User: How can a nanobody grip a site that mixes oily side chains, which favor burial, with acidic and polar groups that need water or hydrogen-bond partners? The target is a DUF4160 domain-containing protein from Dyadobacter.

Target sequence: MPKILEYFGIVFYFYSNDHLPIHVHVSYNEFETVFEIFFEEGKLKEVRLRDVPGIEALPAVQFKEARKVIEAYAEVIVNRWTDFFVLKKKVSIIKITKRL

Starting nanobody: DVQLVESGGGLVQPGGSLRLSCAASGFTSSADIMGWFRQAPGKEREFIGAILVGAGFKYYAVSEKGRFTISRDNSKNTLYLQMNSLRPEDTAVYYCAAFVLRYDGSSGEWFDYWGQGTLVTVSS

Co-folded model of the target and the binder:
């Protein structure tokens, strides 16, 4: 389960690739939410949320910041997803130190 | 039988342009991801860029500096690579690849298919 991004204590990681759309797990402290990333007509169209069974969803503040990161880093996320799952390459975490 | 056939390679002068094609056949439906790769002599295969076929979303390797553009003709199941401002270091065999997610029950597995490659030589 590689960590791919970190943004002020919010951690983004891949869990599985057993279906599309591309989905990323986002955690902050004990909270976690799955973000499903939908592209259509060549652009990011929508980000849908899914609960992790037995884990409380991200608080409103961290949810908003996670969405900003996903929207700003959508291409990076797809690149790292492709590297890890499709190309079988090792991926390293990118720490985002600049406020979005 | 799944087949990927690249074409359009050749000799080009520095600063020139070249358009590569990849004709895909034998898929039950289209691939989920199609992409371009290259391999220069003595180097590892390098990812150039890809498209999420159903979504039309294109993405490129971080090292790519905007000289290359991927496009796809849905009606012909053909992937293209437009290469501009070519440099001698772009000399390589260019490969088309297709990646298919196949489900076994509720779980999917990725399979890859590769063309034979087309040589691009950039030299004065």
């Amino acid at each position: 389960m590689p960590k791919i991004l970190e943004y002020f204590g919010i951690v983004f990681y891949f869990y599985s690739n057993d279906h599309l759309p591309i989905h990323v797990h986002v955690s902050y402290n004990e909270f976690e939410t799955v973000f499903e990333i939908f592209f259509e007509e060549g652009k990011l169209k929508e980000v849908r949320l899914r609960d992790v069974p037995g884990i409380e969803a991200l608080p409103a503040v961290q949810f908003k910041e996670a969405r900003k990161v996903i929207e700003a880093y959508a291409e990076v996320i797809v690149n790292r997803w492709t590297d890890f799952f499709v190309l079988k390459k090792k991926v390293s975490i990118i720490k985002i130190t600049k406020r979005l | 039988d799944v087949q990927l056939v690249e074409s359009g390679g050749g000799l080009v002068q520095p600063g020139g342009s070249l358009r590569l094609s990849c004709a895909a056949s034998g898929f039950t439906s289209s691939a989920d991801i199609m992409g371009w790769f290259r391999q220069a002599p003595g180097k590892e295969r390098e990812f150039i860029g890809a498209i999420l076929v159903g979504a039309g979303f294109k993405y490129y390797a971080v090292s790519e500096k905007g000289r290359f553009t991927i496009s796809r003709d849905n009606s012909k199941n053909t992937l293209y690579l437009q290469m501009n401002s070519l440099r001698p270091e772009d000399t390589a065999v260019y490969y088309c690849a297709a990646f298919v997610l196949r489900y076994d029950g509720s779980s999917g597995e990725w399979f890859d298919y590769w063309g034979q490659g087309t040589l691009v030589t950039v030299s004065s």

Advisor: It has to cover the former without stranding the latter. The target offers a loop around Asp18, His19 and Leu20, a strand bearing Phe39, and a helical surface from Glu75 to Leu87. All structures here are computed, so every effect on binding is a prediction rather than a measurement. Numbering is sequential along each chain, not an antibody scheme. Substitutions are always in the binder, and the baseline is the best design so far.

User: What happens with glutamate in place of Phe57 and arginine in place of Leu101?

Advisor: Phe57, in CDR2, rests against target Phe39, Glu75 and Val78, while Leu101, in CDR3, meets target His19. The modelled interface deteriorates sharply, and no reliable pose emerges. Burying new charges is probably costly, though either substitution could be responsible.

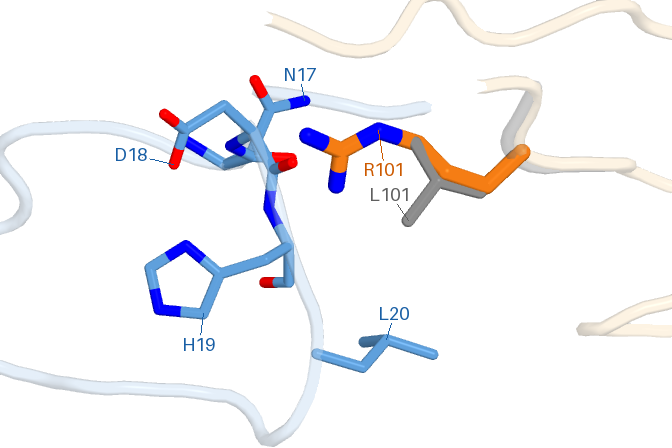
Arginine (orange) in place of Leu101 (gray), overlaid on the earlier pose, with target Asn17 to Leu20 in blue. Here and below, any dashes link polar atoms that lie close in one sampled model; the text follows the consensus of the predictions, so the two can differ.

User: And lysine in place of Leu101, alone?

Advisor: Replacing just this neighbor of target His19 makes the modelled interface deteriorate severely. The binder has no dependable placement, suggesting that the spot suits a compact nonpolar side chain better than a long charged one, despite target Asp18 nearby.

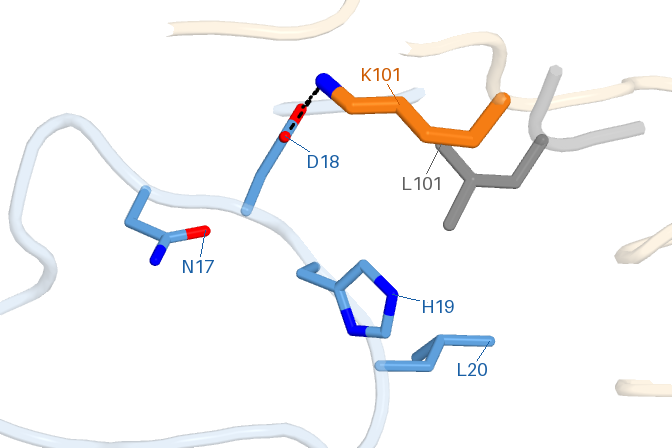
Lysine in place of Leu101, beside target Asn17 to Leu20.

User: What about phenylalanine in place of Leu52 and leucine in place of Glu109?

Advisor: Leu52 in CDR2 touches target Phe39; Glu109 in CDR3 has no stable partner. The modelled interface improves, and both substitutions enter the baseline. Phe52 lies against target Ile22, Val78 and Trp81, while Leu109 remains unengaged. Binder Tyr59 switches its hydrogen bond from target Thr82 to Asp83, and binder Leu101 reaches target Asp18. The larger ring plausibly fills a hydrophobic hollow, but its contribution is not isolated.

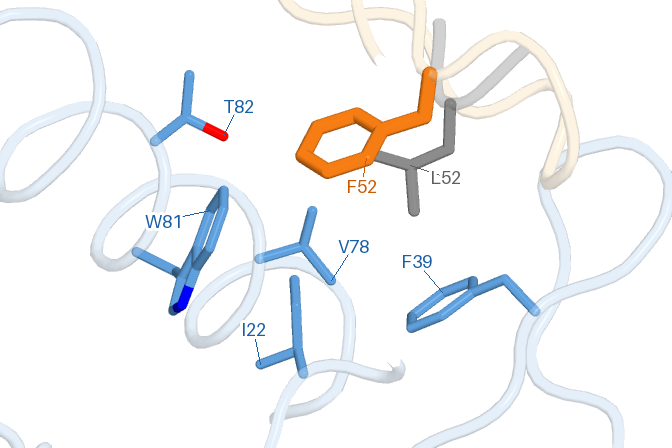
Phenylalanine in place of Leu52, among target Ile22, Phe39, Val78, Trp81 and Thr82.

User: How does a design fare with leucine in place of Tyr103 and threonine in place of Trp110?

Advisor: In CDR3, Tyr103 leans on target His19, while Trp110 contacts target Asn17, Leu20 and Trp81 and hydrogen-bonds to the Asn17 backbone. The modelled interface deteriorates greatly. Leu103 holds no lasting contact, and Thr110 only grazes target Lys88. The smaller side chains probably cannot span the gaps the rings fill.

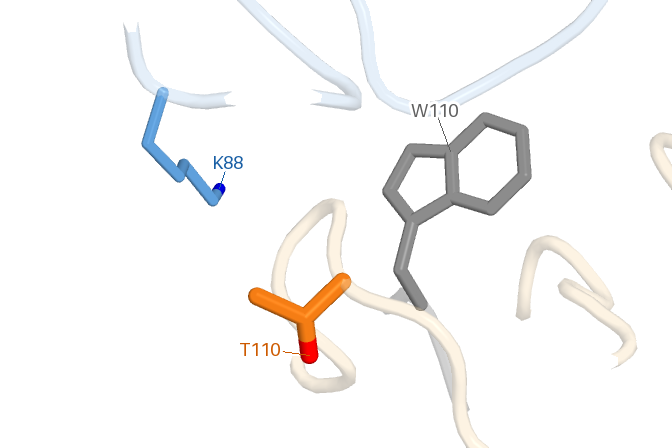
Threonine in place of Trp110 near target Lys88, with the old binder overlaid on the new pose.

User: What of asparagine in place of Phe52 with histidine in place of Leu101?

Advisor: Phe52 covers target Ile22, Val78 and Trp81, and Leu101 adjoins target Asp18 and His19. There is a large deterioration in the modelled interface, with no trustworthy pose. A polar amide seems ill suited to that oily patch, although the histidine may also contribute.

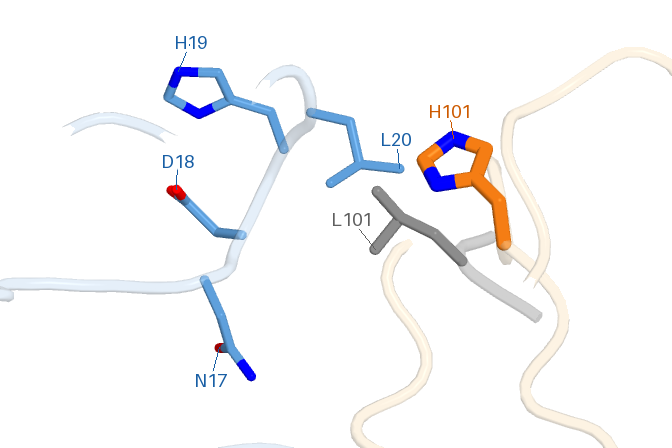
Histidine in place of Leu101, overlaid on the earlier pose beside target Asn17 to Leu20.

User: What does threonine in place of Trp110 do by itself?

Advisor: It removes the ring bridging target Asn17, Leu20 and Trp81, and the modelled interface deteriorates steeply. No convincing pose remains, so this baseline apparently depends on the indole's packing or its hydrogen bond.

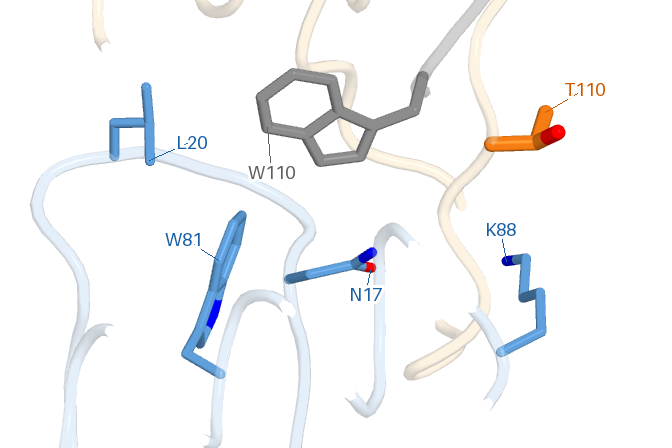
Threonine in place of Trp110, overlaid on the earlier pose with target Asn17, Leu20, Trp81 and Lys88.

User: And leucine in place of Gly108?

Advisor: Gly108 in CDR3 shares a backbone-to-backbone hydrogen bond with target Asp18. The modelled interface deteriorates drastically, leaving the binder's position uncertain. Glycine permits tight approaches and unusual backbone angles, either of which leucine might prevent.

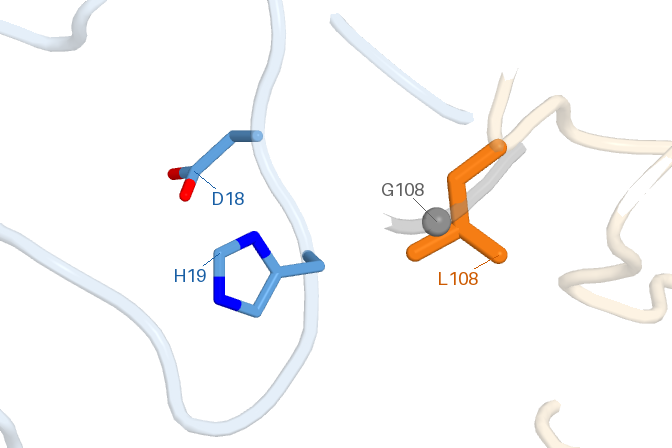
Leucine in place of Gly108, near target Asp18 and His19.

User: What follows from tyrosine in place of Phe57?

Advisor: Phe57 now sits against target Phe39, Glu75, Val78 and Asn79. The modelled interface improves greatly, and Tyr57 joins the baseline. It keeps those contacts and adds a hydrogen bond to Asn79. The likely advantage is a hydroxyl that finds a polar partner without sacrificing the ring's packing.

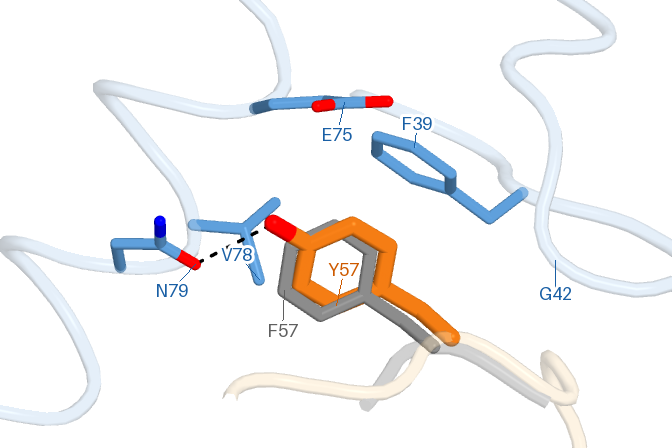
Tyrosine in place of Phe57, with target Phe39, Glu75, Val78 and Asn79.

User: How about threonine in place of Asp32?

Advisor: Asp32, in CDR1, touches target Leu20. With threonine, the modelled interface deteriorates. That contact disappears, as does the bond from binder Gly108 to target Asp18. Aspartate may help position the neighboring CDR3 loop.

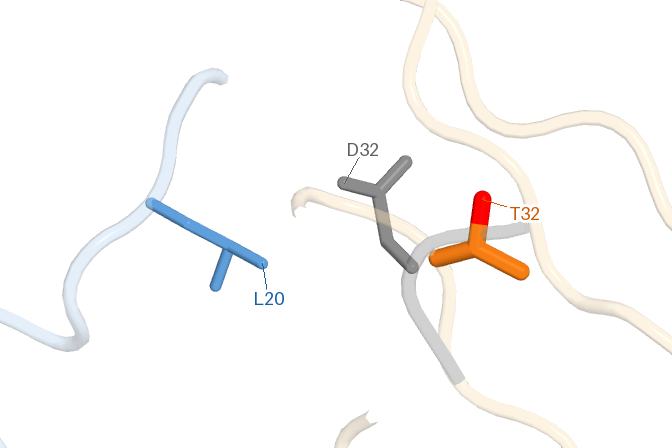
Threonine in place of Asp32, near target Leu20.

User: Suppose a design has lysine in place of Gly54 and leucine in place of Phe99?

Advisor: Gly54 in CDR2 has no consistent contact, and Phe99 in CDR3 meets target Val86. Here the modelled interface deteriorates. Leu99 still reaches Val86 and Lys54 finds no partner. Binder Leu109 gains target Trp81 and Phe85, but binder Asp32, Leu101 and Gly108 lose contacts with the target loop. That trade may be unfavorable, and neither substitution can be singled out.

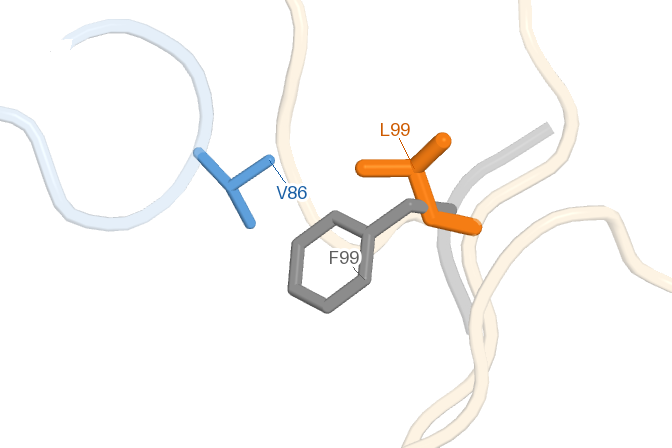
Leucine in place of Phe99, beside target Val86.

User: What about arginine in place of Leu101 and leucine in place of Tyr103?

Advisor: Leu101 lies along target Asp18, His19 and Leu20, with Tyr103 also against His19. The modelled interface deteriorates markedly. Arg101 merely brushes Leu20, Leu103 disengages, and binder Gly108 and Trp110 lose their hydrogen bonds to the target. Together, the substitutions seem to loosen CDR3 from the loop.

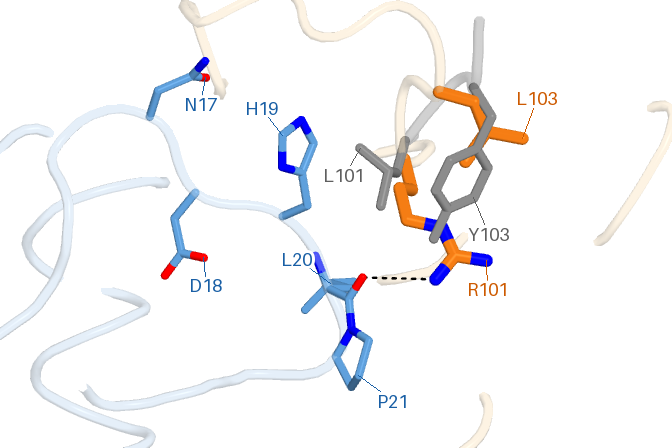
Arginine in place of Leu101 and leucine in place of Tyr103, with target Asn17 to Pro21.

User: And glutamate in place of Tyr57 with tyrosine in place of Gly108?

Advisor: Tyr57 contacts target Phe39, Glu75, Val78 and Asn79, while Gly108 bonds to target Asp18. The modelled interface deteriorates severely, with no credible pose. Repulsion from Glu75, lost ring packing and crowding at the loop are all possible causes.

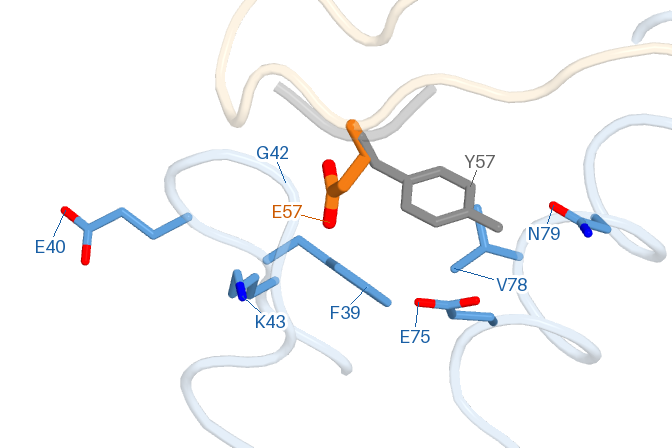
Glutamate in place of Tyr57, overlaid on the earlier pose near target Phe39, Glu75, Val78 and Asn79.

User: How does the current baseline respond to threonine in place of Trp110?

Advisor: Trp110 still spans target Asn17, Leu20 and Trp81. The modelled interface deteriorates, though a pose survives this time. Thr110 makes no persistent contact, while binder Leu101 picks up target Trp81 and binder Phe52 picks up target Leu20. Binder Tyr57 perhaps anchors the complex well enough to allow partial repacking.

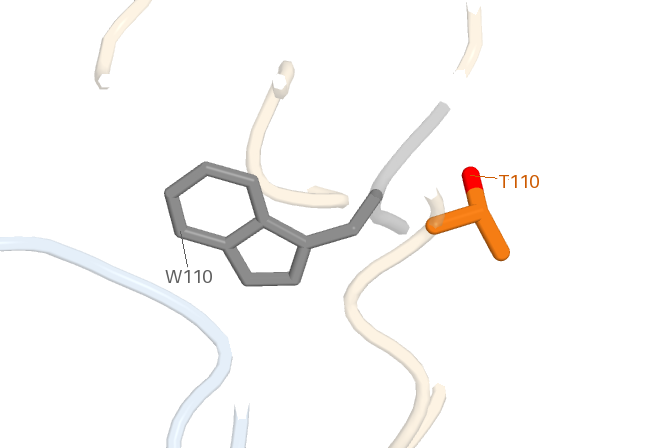
Threonine in place of Trp110, with the old binder overlaid on the new pose.

User: What happens with tryptophan in place of Tyr103?

Advisor: The tyrosine rests on target His19, and exchanging it makes the modelled interface deteriorate. Trp103 settles against target Asp18 instead, and binder Gly108 and Trp110 lose their hydrogen bonds to the loop. The bulkier ring probably cannot occupy the same seat.

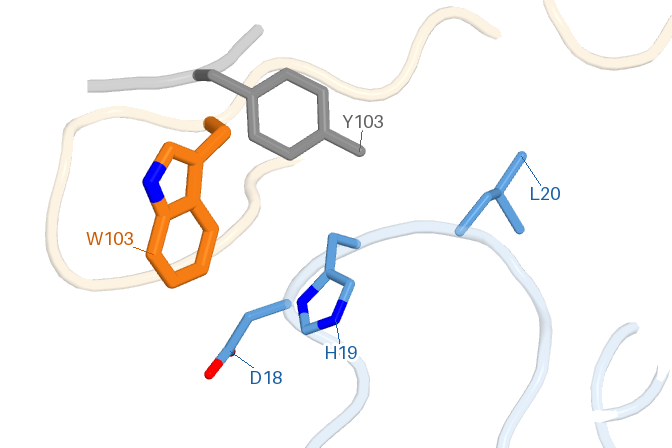
Tryptophan in place of Tyr103, beside target Asp18, His19 and Leu20.

User: What of leucine in place of Gly56 and phenylalanine in place of Tyr103?

Advisor: Gly56 in CDR2 skims target Gly42, and Tyr103 meets target His19. The modelled interface deteriorates substantially. The binder shifts, leaving Leu56 without a regular partner and Phe103 only faintly touching target Asp18 and His19. Either the lost glycine flexibility or the missing hydroxyl could explain it.

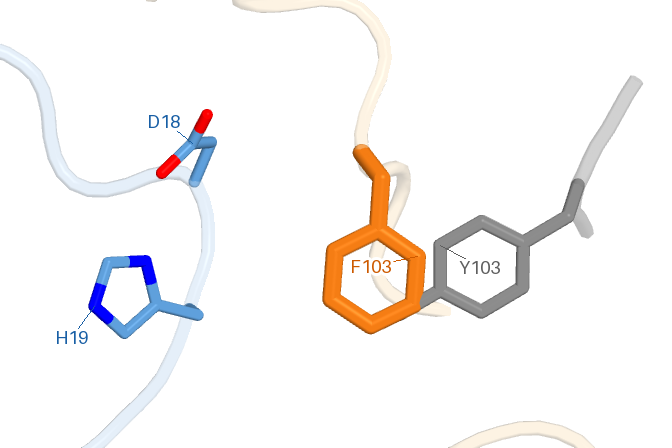
Phenylalanine in place of Tyr103 near target Asp18 and His19, with the old binder overlaid on the new pose.

User: And glutamate in place of Tyr103?

Advisor: An acid replaces the ring against target His19, and the modelled interface deteriorates sharply. Glu103 scarcely reaches target Asp18, and the hydrogen bonds from binder Gly108 and Trp110 vanish. Repulsion from Asp18 likely compounds the lost packing.

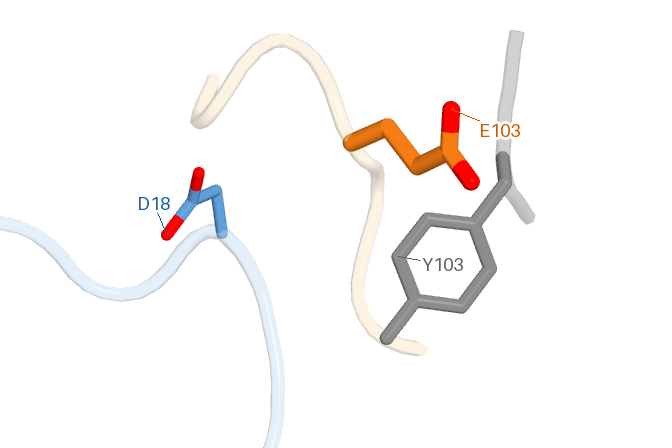
Glutamate in place of Tyr103 near target Asp18, with the old binder overlaid on the new pose.

User: How does glycine in place of Tyr57 fare?

Advisor: Tyr57 links target Phe39 with the helix at Glu75, Val78 and Asn79. Without it, the modelled interface deteriorates greatly and no reliable pose is found. Since no charge is introduced, losing the side chain appears damaging in itself, perhaps aggravated by a floppier CDR2.

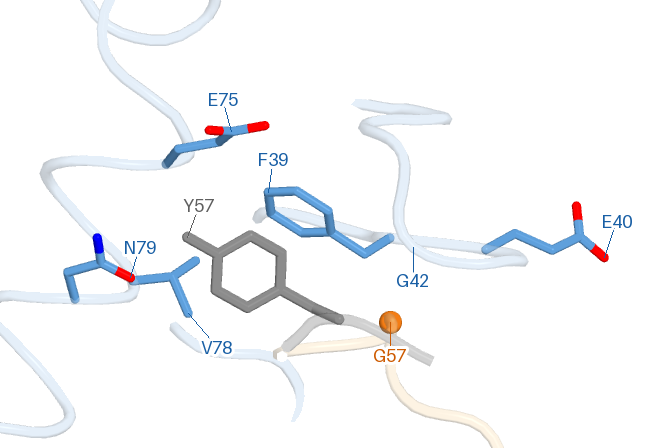
Glycine in place of Tyr57, overlaid on the earlier pose near target Phe39, Glu75, Val78 and Asn79.

User: What about glycine in place of Ser107?

Advisor: Ser107 in CDR3 hydrogen-bonds to target Asp18. The modelled interface deteriorates in this design. Gly107 makes only glancing contact there, and binder Gly108 and Trp110 lose their hydrogen bonds too. Serine may steady this stretch of backbone.

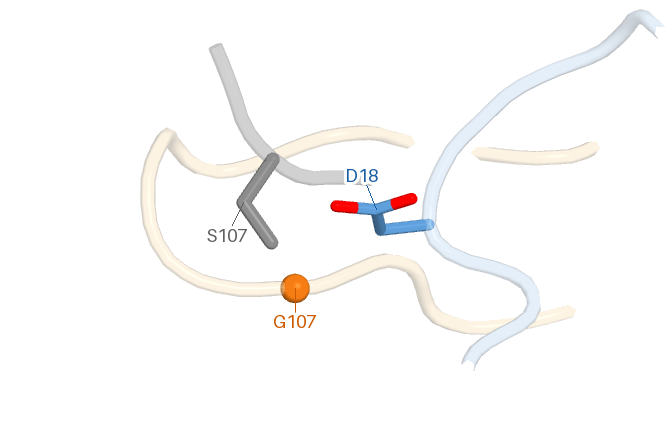
Glycine in place of Ser107 near target Asp18, with the old binder overlaid on the new pose.

User: And asparagine in place of Ser107 with threonine in place of Trp110?

Advisor: Ser107 bonds to target Asp18, and Trp110 covers target Asn17, Leu20 and Trp81. The modelled interface holds about level, so the baseline stays. Asn107 has no firm contact and binder Gly108 loses its bond, but Thr110 hydrogen-bonds to target Asn17. Binder Phe52 and Leu101 reach target Leu20 and Trp81 respectively, and binder Tyr103 moves from target His19 to Asp18. Because Thr110 alone is unfavorable, Asn107 appears to compensate, possibly by reshaping CDR3.

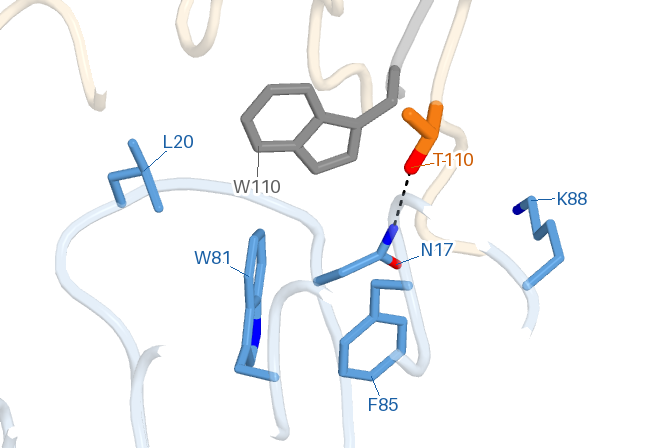
Threonine in place of Trp110, with target Asn17, Leu20, Trp81, Phe85 and Lys88.

User: Which design comes out best overall?

Advisor: It carries phenylalanine in place of Leu52, tyrosine in place of Phe57 and leucine in place of Glu109. Its modelled interface improves greatly over the start and is predicted with confidence.

Final sequence: DVQLVESGGGLVQPGGSLRLSCAASGFTSSADIMGWFRQAPGKEREFIGAIFVGAGYKYYAVSEKGRFTISRDNSKNTLYLQMNSLRPEDTAVYYCAAFVLRYDGSSGLWFDYWGQGTLVTVSS

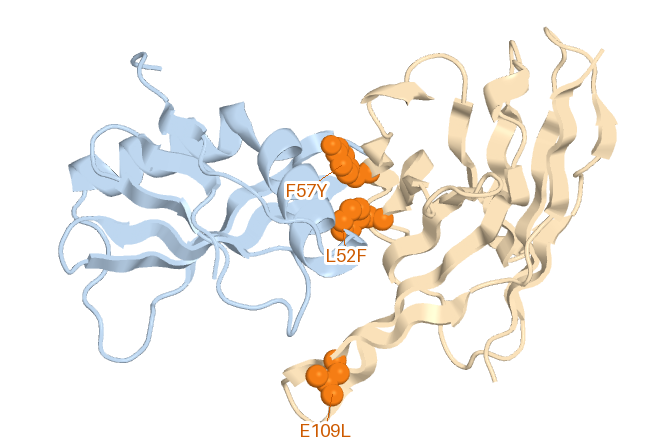
The whole final complex, with the target pale blue, the binder pale orange and side chains differing from the start as orange spheres.

User: So what does this target want from a binder?

Advisor: The predictions favor aromatic packing in CDR2, supported by well-placed hydrogen bonds. The clearest case is binder Tyr57, which covers target Phe39 and Val78 while bonding to Asn79. Binder Phe52 fits against target Ile22, Val78 and Trp81, although its benefit is seen only alongside Leu109. Binder Tyr59 bonds to target Asp83, and binder Phe37, Phe47 and Phe99 cover the target's Val86 and Leu87 patch, but none of these is varied alone.

Against the target loop, the predictions favor binder Asp32, nonpolar Leu101, tyrosine at 103, hydrogen-bonding Ser107, tiny Gly108 and bulky Trp110. Many poorer designs lose the backbone bond between Gly108 and target Asp18, yet Asn107 with Thr110 does comparably without it, so these positions are best judged together. The predictions argue against removing the ring at binder position 57, positive charge at 101, an acid or a larger ring at 103, bulk at 108, and threonine at 110 without a compensating change.